Q: What surface of the target does the binder cover?

A: A mostly helical face of an HPt domain-containing protein from Spirosoma, where hydrophobic side chains lie among charged ones. The binder is a nanobody, numbered sequentially along its chain. All structures and outcomes here are computed, with each effect inferred by comparing modelled interfaces rather than measured.

Q: These are the starting sequences.

Target: MTNVARELRVTGAGGGDPTERYQLLDIQFLTELYGDDKEYAACMLETFVDSVLPEFAVIHEQIQAQRWADVHPAIHKLRPTVLMVGLTHLEASLILLESLLFKQDQADRINAIWQDFYTTLQSQHPLLEAEWQRYLTTPNL

Binder: DVQLQASGGGSVQAGGSLRLSCVASQNISDMPIVGWYRQVPGSQRERVALIIYDKARSAGSVEGRFTISRDNAKNSIYLQMNNLKPEDSAVYYCRAIASGDYWGQGTQVTVSS

Computed backbone of the complex, before any changes:
Amino acid sequence: MTNVARELRVTGAGGGDPTERYQLLDIQFLTELYGDDKEYAACMLETFVDSVLPEFAVIHEQIQAQRWADVHPAIHKLRPTVLMVGLTHLEASLILLESLLFKQDQADRINAIWQDFYTTLQSQHPLLEAEWQRYLTTPNL
Amino acid sequence: DVQLQASGGGSVQAGGSLRLSCVASQNISDMPIVGWYRQVPGSQRERVALIIYDKARSAGSVEGRFTISRDNAKNSIYLQMNNLKPEDSAVYYCRAIASGDYWGQGTQVTVSS
């Protein structure tokens, strides 16, 4: 464990032990969506990794090139895909992005929000994989 | 902005069949998550069947008896319910997740012994 990772755990806001079982995944939403069907949930995670994550890179390029007509339908389609893997905390950024598309003179705001979303998703990927593994192998209570 | 209209419920004897329909006010081909849920008074809504992308799955309690399908040309989501049991009696709600999380108004299914 690196010193940076240890420091982040120790400095957790709220002052208590950061022993919360899931930091990223919305377990209530995943349980509502999949029930006890962990095999179906695993299939959807594979679909996200294989089919959805590559689309983020395409959207990133489209935003850099300011091809807004291509970006809007891609963002619209992307919103439910983060929900299917339990990343409900990311939906608000995608809703905001969609609302800004087709407004005049919004490029700077769109770039800033997308860059934050994209780097956050990339930085969270190792923890997401660990939490998904735990979810798939742990019976619901 | 999307409205879902559920229909097809009713009363049926055990062992019978019903087909539920849910018509969306807008094109559902852009809605990668659609499903049916049910609720008995005093309980939480429970998943009955989902389609995520093109992969359909029914809950274990109804596996082999209930089949979800969709017809994008008709903006419709269906639930074929066979070999109905009294414990299947509930209000059935369709759901679609796209730009928002939308629910139908529900349709009552009553299965008598």
């Amino acid at each position: 464990m690196t010193n940076v990772a240890r420091e982040l755990r120790v400095t957790g806001a709220g002052g208590g032990d950061p022993t919360e079982r899931y930091q990223l995944l919305d377990i209530q939403f995943l349980t509502e969506l999949y029930g006890d069907d962990k095999e179906y949930a695993a299939c959807m995670l594979e679909t996200f990794v294989d089919s959805v994550l590559p689309e983020f890179a395409v959207i990133h390029e489209q935003i850099q090139a300011q091809r807004w007509a291509d970006v809007h339908p891609a963002i619209h389609k992307l919103r439910p895909t983060v929900l299917m893997v339990g990343l409900t905390h990311l939906e608000a950024s995608l809703i905001l992005l969609e609302s800004l598309l087709f407004k005049q003179d919004q490029a700077d705001r769109i770039n800033a929000i997308w860059q934050d979303f994209y780097t956050t998703l990339q930085s969270q990927h190792p923890l997401l994989e660990a939490e998904w593994q735990r979810y798939l192998t742990t019976p619901n209570l | 902005d999307v409205q879902l209209q559920a229909s097809g419920g009713g009363s049926v004897q055990a062992g019978g069949s019903l087909r539920l329909s849910c018509v969306a006010s807008q094109n559902i081909s852009d809605m990668p998550i659609v499903g049916w849920y049910r609720q008995v008074p005093g309980s939480q809504r429970e998943r009955v069947a989902l389609i995520i992308y093109d992969k359909a799955r029914s809950a274990g309690s109804v596996e082999g008896r209930f089949t979800i399908s969709r017809d994008n040309a008709k903006n419709s989501i269906y639930l074929q319910m066979n070999n109905l049991k009294p414990e299947d009696s509930a209000v059935y709600y369709c759901r679609a997740i796209a730009s928002g999380d939308y629910w139908g108004q529900g349709t009552q299914v009553t299965v008598s012994s």

Each step alters the binder and is compared with the running best. Do Lys55 to Phe, Ala98 to Gln and Gly100 to Tyr weaken or strengthen predicted binding?

A: They weaken it. In CDR2, Lys55's backbone hydrogen-bonds to target Tyr40. Phe55 lies against target Met44 and Thr47 but loses that bond, and binder Ile52 loses its own bond to the same tyrosine, which may explain the drop. The CDR3 substitutions add little contact.

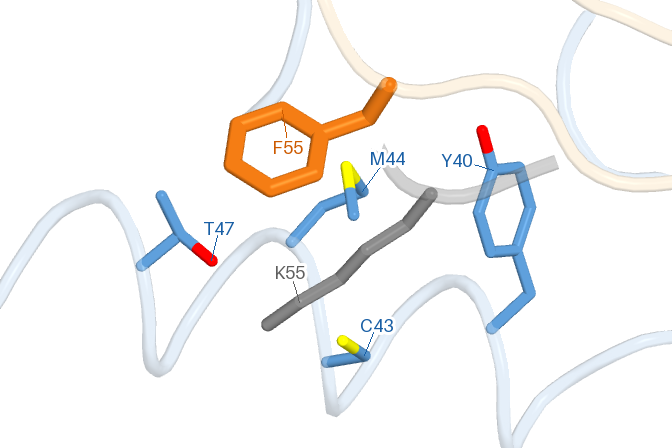
Lys55 to Phe beside target Tyr40, Cys43, Met44 and Thr47, with the old side chain gray, the new one orange and target residues blue. The close-ups each come from a single predicted structure, whose polar contacts are dashed; the description keeps to bonds found in a majority of the models.

Q: Assume Asp30 to Tyr, Ile33 to Gly and Gly100 to Ala are introduced. Is binding predicted to drop?

A: Yes, steeply. In CDR1, Asp30 rests on target His76, whereas Tyr30 only grazes target Pro80. Gly33 gives up light contact with target Leu33 and Met84. The binder shifts, and CDR2 loses some hydrophobic packing.

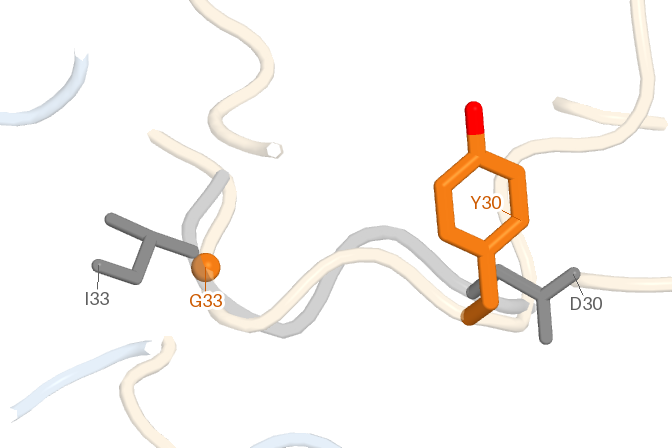
Asp30 to Tyr and Ile33 to Gly, with the old binder laid onto the new pose.

Q: Are Met31 to Ala, Ser58 to Leu and Ala98 to Ser harmful or helpful?

A: Neither, the predictions suggest. Positions 31 and 58 have no stable contact before or after, and 98 only brushes the target. The starting design stays.

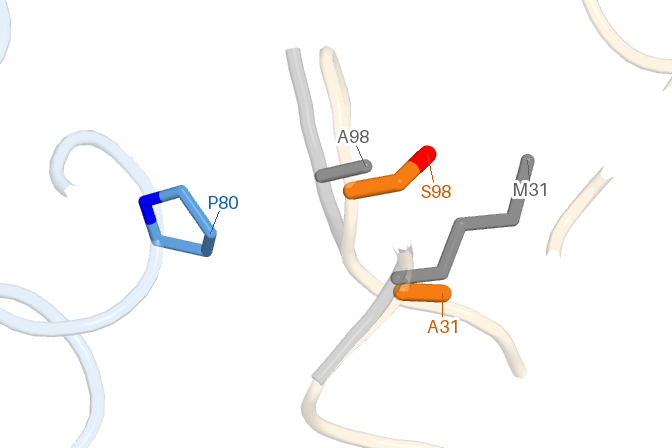
Ala98 to Ser and Met31 to Ala, with target Pro80.

Q: What is the expected affinity change with Leu50 to Tyr, Tyr53 to Thr and Gly100 to Asp?

A: A large decrease, with no reliable placement of the binder. Leu50 sits against target Leu33 and Tyr40, while Tyr53 covers target Thr47, Val52 and Thr81. Enlarging one and shrinking the other may spoil both fits.

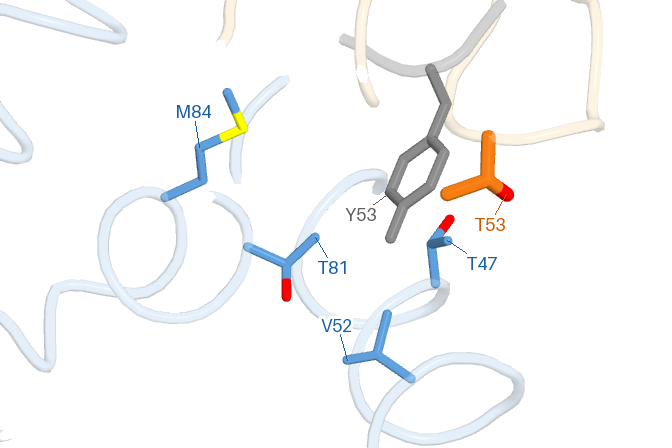
Tyr53 to Thr, with target Thr47, Val52, Thr81 and Met84.

Q: Is predicted binding worse or better with Leu50 to Arg and Ile97 to Gln?

A: Much worse, and the binder's position becomes uncertain. Leu50 and CDR3's Ile97, which touches target Phe29, both meet hydrophobic surface, where charged or polar groups are probably costly to bury.

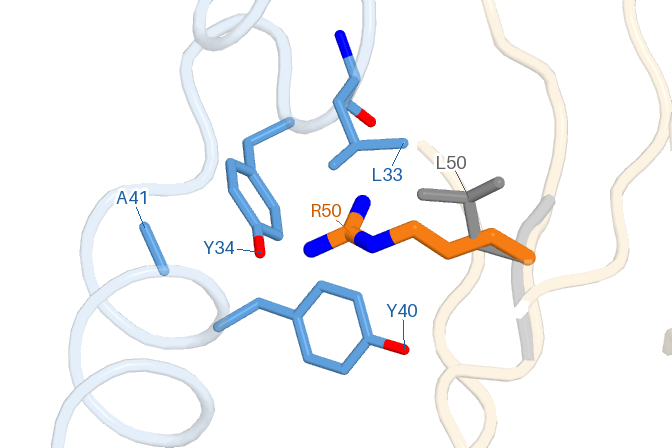
Leu50 to Arg laid onto the earlier pose, near target Leu33, Tyr34 and Tyr40.

Q: Do Arg57 to Phe and Ile97 to Leu weaken or strengthen modelled binding?

A: They weaken it greatly, leaving no trustworthy complex. Arg57 lies on target Tyr40 and forms a salt bridge with target Asp37, which phenylalanine cannot do. Leu97 looks conservative, but its share is unknown.

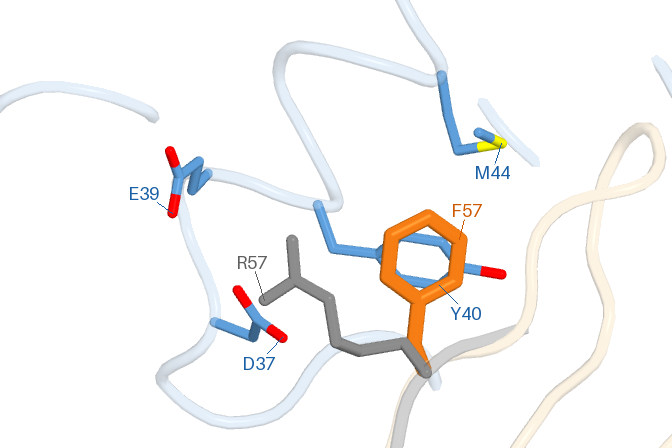
Arg57 to Phe laid onto the earlier pose, near target Asp37, Glu39 and Tyr40.

Q: Suppose Pro32 becomes Val, Ile52 becomes Ala and Ala56 becomes Pro. Is binding predicted to fall?

A: No, it's predicted to rise, and this becomes the running best. Val32 keeps proline's contact with target Pro80 and adds Thr81. Ala52 gives up target Leu33, Tyr34 and Met84 but retains its backbone bond to Tyr40. Binder Leu50 now reaches target Tyr34, and binder Ile33 settles on target Met84, perhaps using the freed space. Pro56 makes no lasting contact.

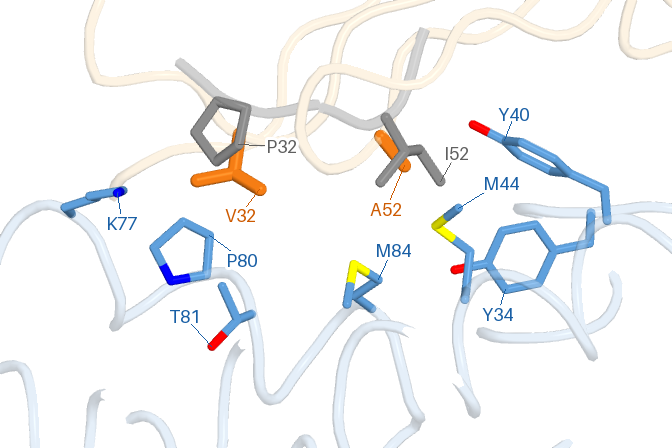
Ile52 to Ala and Pro32 to Val, with target Tyr34, Tyr40, Met44, Pro80, Thr81 and Met84.

Q: Do Val32 to Pro and Tyr53 to Phe harm or help predicted binding?

A: Neither, apparently, so the running best stands. Pro32 loses target Thr81. Phe53 gives up tyrosine's hydrogen bond to target Glu55 but gains packing on target Met44 and Met84, suggesting the ring matters more than the hydroxyl.

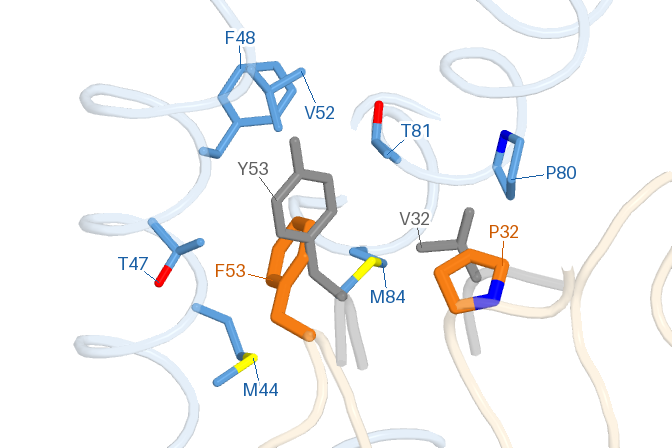
Tyr53 to Phe and Val32 to Pro, with target Met44, Thr47, Val52, Pro80 and Met84.

Q: What affinity change is expected from Ile51 to Trp, Tyr53 to Phe and Arg57 to Leu?

A: A large decrease. Leu57 still touches target Tyr40 but loses arginine's salt bridges to target Asp37 and Glu39. Since Phe53 is tolerated in the previous step, suspicion falls on that loss or on bulky Trp51, which, like isoleucine, hardly meets the target.

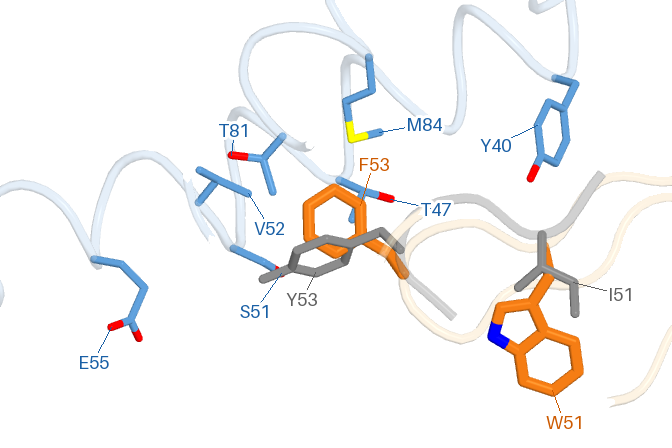
Tyr53 to Phe and Ile51 to Trp, with target Tyr40, Thr47, Val52 and Glu55.

Q: Is modelled binding worse or better with Leu50 to Phe and Arg95 to Tyr?

A: Far worse. Phe50 leaves target Leu33 and Tyr34, touching Tyr40 and Cys43 instead. In CDR3, Tyr95 trades a salt bridge with target Glu32 for a hydrogen bond to target Tyr40. The binder moves, and its Ala52 loses the backbone bond to that tyrosine.

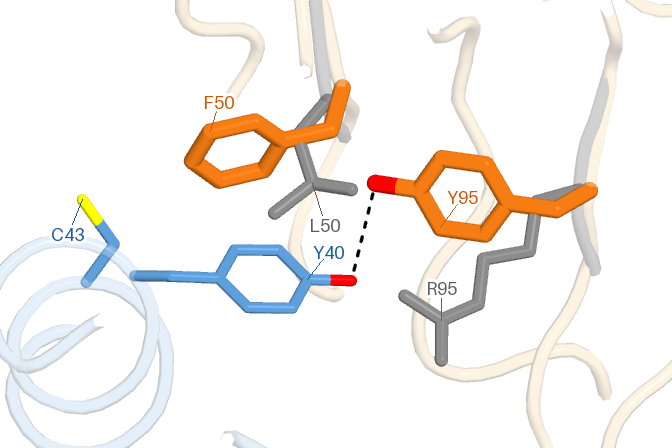
Leu50 to Phe and Arg95 to Tyr near target Tyr40 and Cys43, with the old binder laid onto the new pose.

Q: Would Leu50 to Phe, Arg57 to Ile and Ser99 to Leu weaken or strengthen predicted binding?

A: Weaken it. Leu99 gains packing on target Arg79 and Pro80, but Ile57 forfeits the salt bridges, and the backbone bonds from binder positions 52 and 55 both go. Both Phe50 variants shift the binder, hinting that the ring fits poorly in leucine's place.

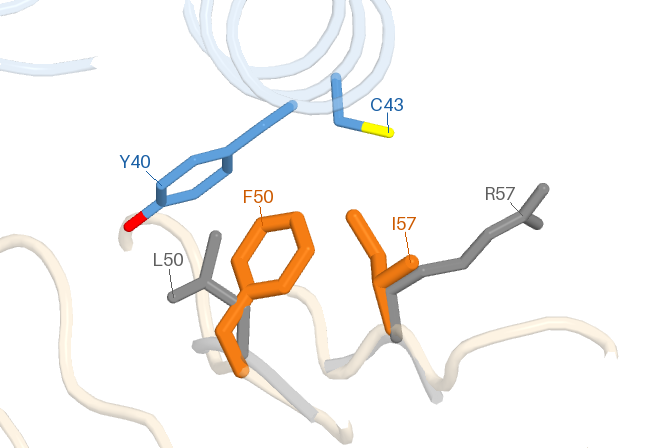
Leu50 to Phe and Arg57 to Ile near target Tyr40 and Cys43, with the old binder laid onto the new pose.

Q: Assume Asp54 to Gly and Lys55 to Val are introduced. Is binding predicted to drop?

A: No, it's predicted to rise, and both carry forward. Val55 loses lysine's hydrogen bond to target Thr47, but keeps the backbone bond to target Tyr40 and now packs against that residue too. A compact side chain may suit this spot. Position 54 has no firm contact either way, though glycine could ease the loop's turn.

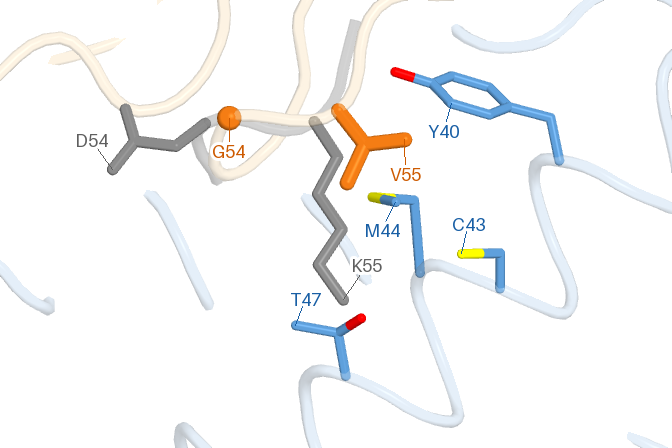
Lys55 to Val and Asp54 to Gly, with target Tyr40, Cys43, Met44 and Thr47.

Q: Are Val32 to Ile, Ile33 to Val and Arg95 to Gln harmful or helpful?

A: Very harmful, by prediction, and no dependable binding position emerges. Neutral Gln95 cannot keep the salt bridge to target Glu32. The other two resize side chains resting on target Pro80, Leu33 and Met84, so the cause is hard to separate.

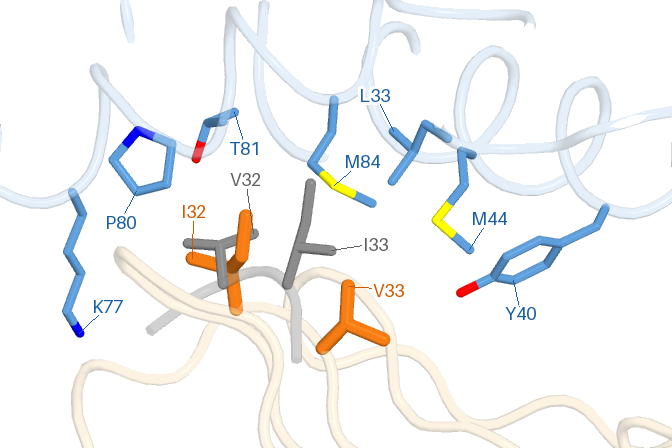
Val32 to Ile and Ile33 to Val, with target Leu33, Pro80, Thr81 and Met84.

Q: What is the expected affinity change for Tyr53 to Leu, Ile97 to Thr and Asp101 to Gly?

A: A large decrease, again without a credible complex. Gly101 removes a negative charge near target Glu32, which might seem useful. But Leu53 removes the ring lying on target Thr47, Ser51, Val52 and Met84, and Thr97 puts a hydroxyl near hydrophobic surface.

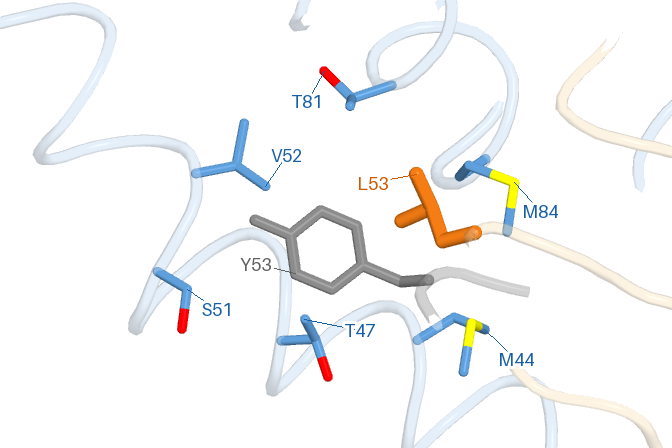
Tyr53 to Leu, with target Thr47, Ser51, Val52 and Met84.

Q: Is predicted binding worse or better with Asp30 to Leu, Val32 to Ile and Gly100 to Arg?

A: Worse. Leu30 adds target Lys77, Ile32 adds target Thr81, and Arg100 skims the like-charged target Arg79. Binder Ile33 loses target Leu33, but the contacts don't clearly explain the drop.

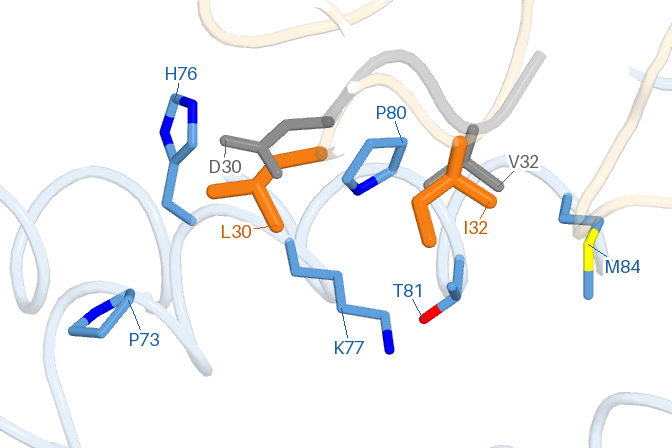
Val32 to Ile and Asp30 to Leu, with target His76, Lys77, Pro80 and Thr81.

Q: Do Ala52 to Gly and Ser99 to Ala weaken or strengthen modelled binding?

A: They strengthen it, giving a new running best. Gly52 sheds side-chain packing yet keeps its backbone bond to target Tyr40. Ala99 retains serine's backbone bond to target Arg79 and adds packing there and on target His76. Binder Ile33 gains target Tyr34, and Ile97 gains target Leu33, so smaller residues may let their neighbours sit closer.

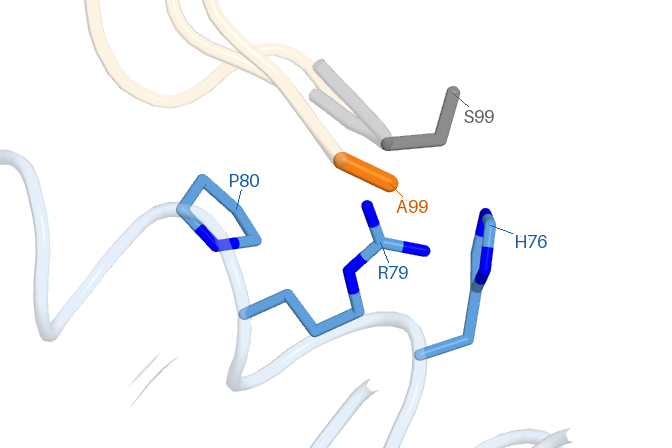
Ser99 to Ala, with target His76, Arg79 and Pro80.

Q: Suppose Val32 becomes Ile, Arg95 becomes Lys and Ala99 becomes Leu. Is binding predicted to fall?

A: Yes, sharply, with no convincing placement. Lys95 keeps the charge but may not reproduce arginine's packing on target Leu33, and Leu99 may crowd target His76 and Arg79. Ile32 could contribute too, as every variant carrying it does worse.

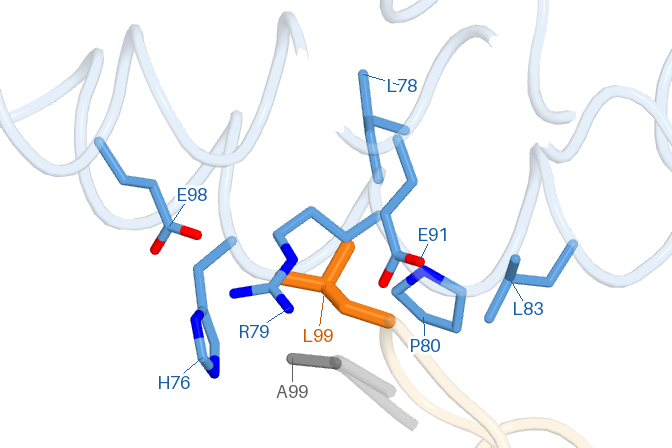
Ala99 to Leu laid onto the earlier pose, near target His76, Arg79, Pro80 and Leu83.

Q: Which design is best overall?

A: The one carrying Val32, Gly52, Gly54, Val55, Pro56 and Ala99. It is predicted to bind far better than the start, with a confidently modelled interface.

Its sequence: DVQLQASGGGSVQAGGSLRLSCVASQNISDMVIVGWYRQVPGSQRERVALIGYGVPRSAGSVEGRFTISRDNAKNSIYLQMNNLKPEDSAVYYCRAIAAGDYWGQGTQVTVSS

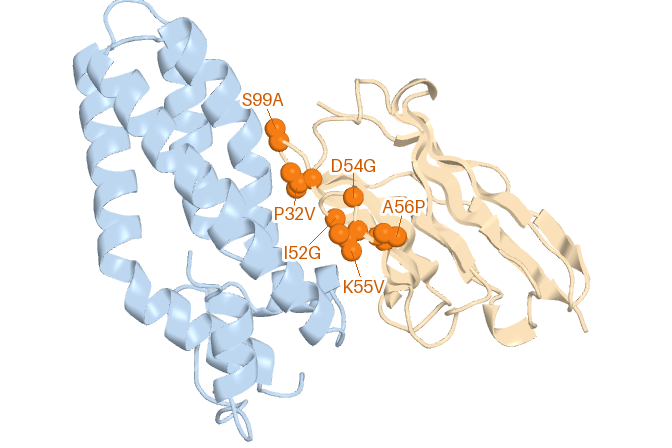
The whole final complex, target pale blue and binder pale orange, with side chains that differ from the start as orange spheres.

Q: What does this target want from a binder?

A: Every step combines substitutions, so individual roles are inferred. The predictions favor a compact CDR2, with a tiny residue at 52 and valine at 55, both bonding to target Tyr40 through their backbones. They favor leucine at 50 against target Tyr34 and Tyr40, an aromatic ring at 53 over target Thr47 and Met84, and arginine at 57 paired with target Asp37.

Binder Val32, Ile33 and Ile97 supply aliphatic cover for target Leu33, Pro80, Leu83 and Met84, while a small residue at 99 fits beside target His76 and Arg79. Binder Arg95 and framework Tyr37 rest on target Leu33, and framework Arg47 engages target Tyr34 and Asp37.

The predictions argue against rings or charge at binder position 50, losing the ring at 53, polar residues at 97, replacing Arg57 or Arg95, and adding bulk that costs the backbone bonds to target Tyr40.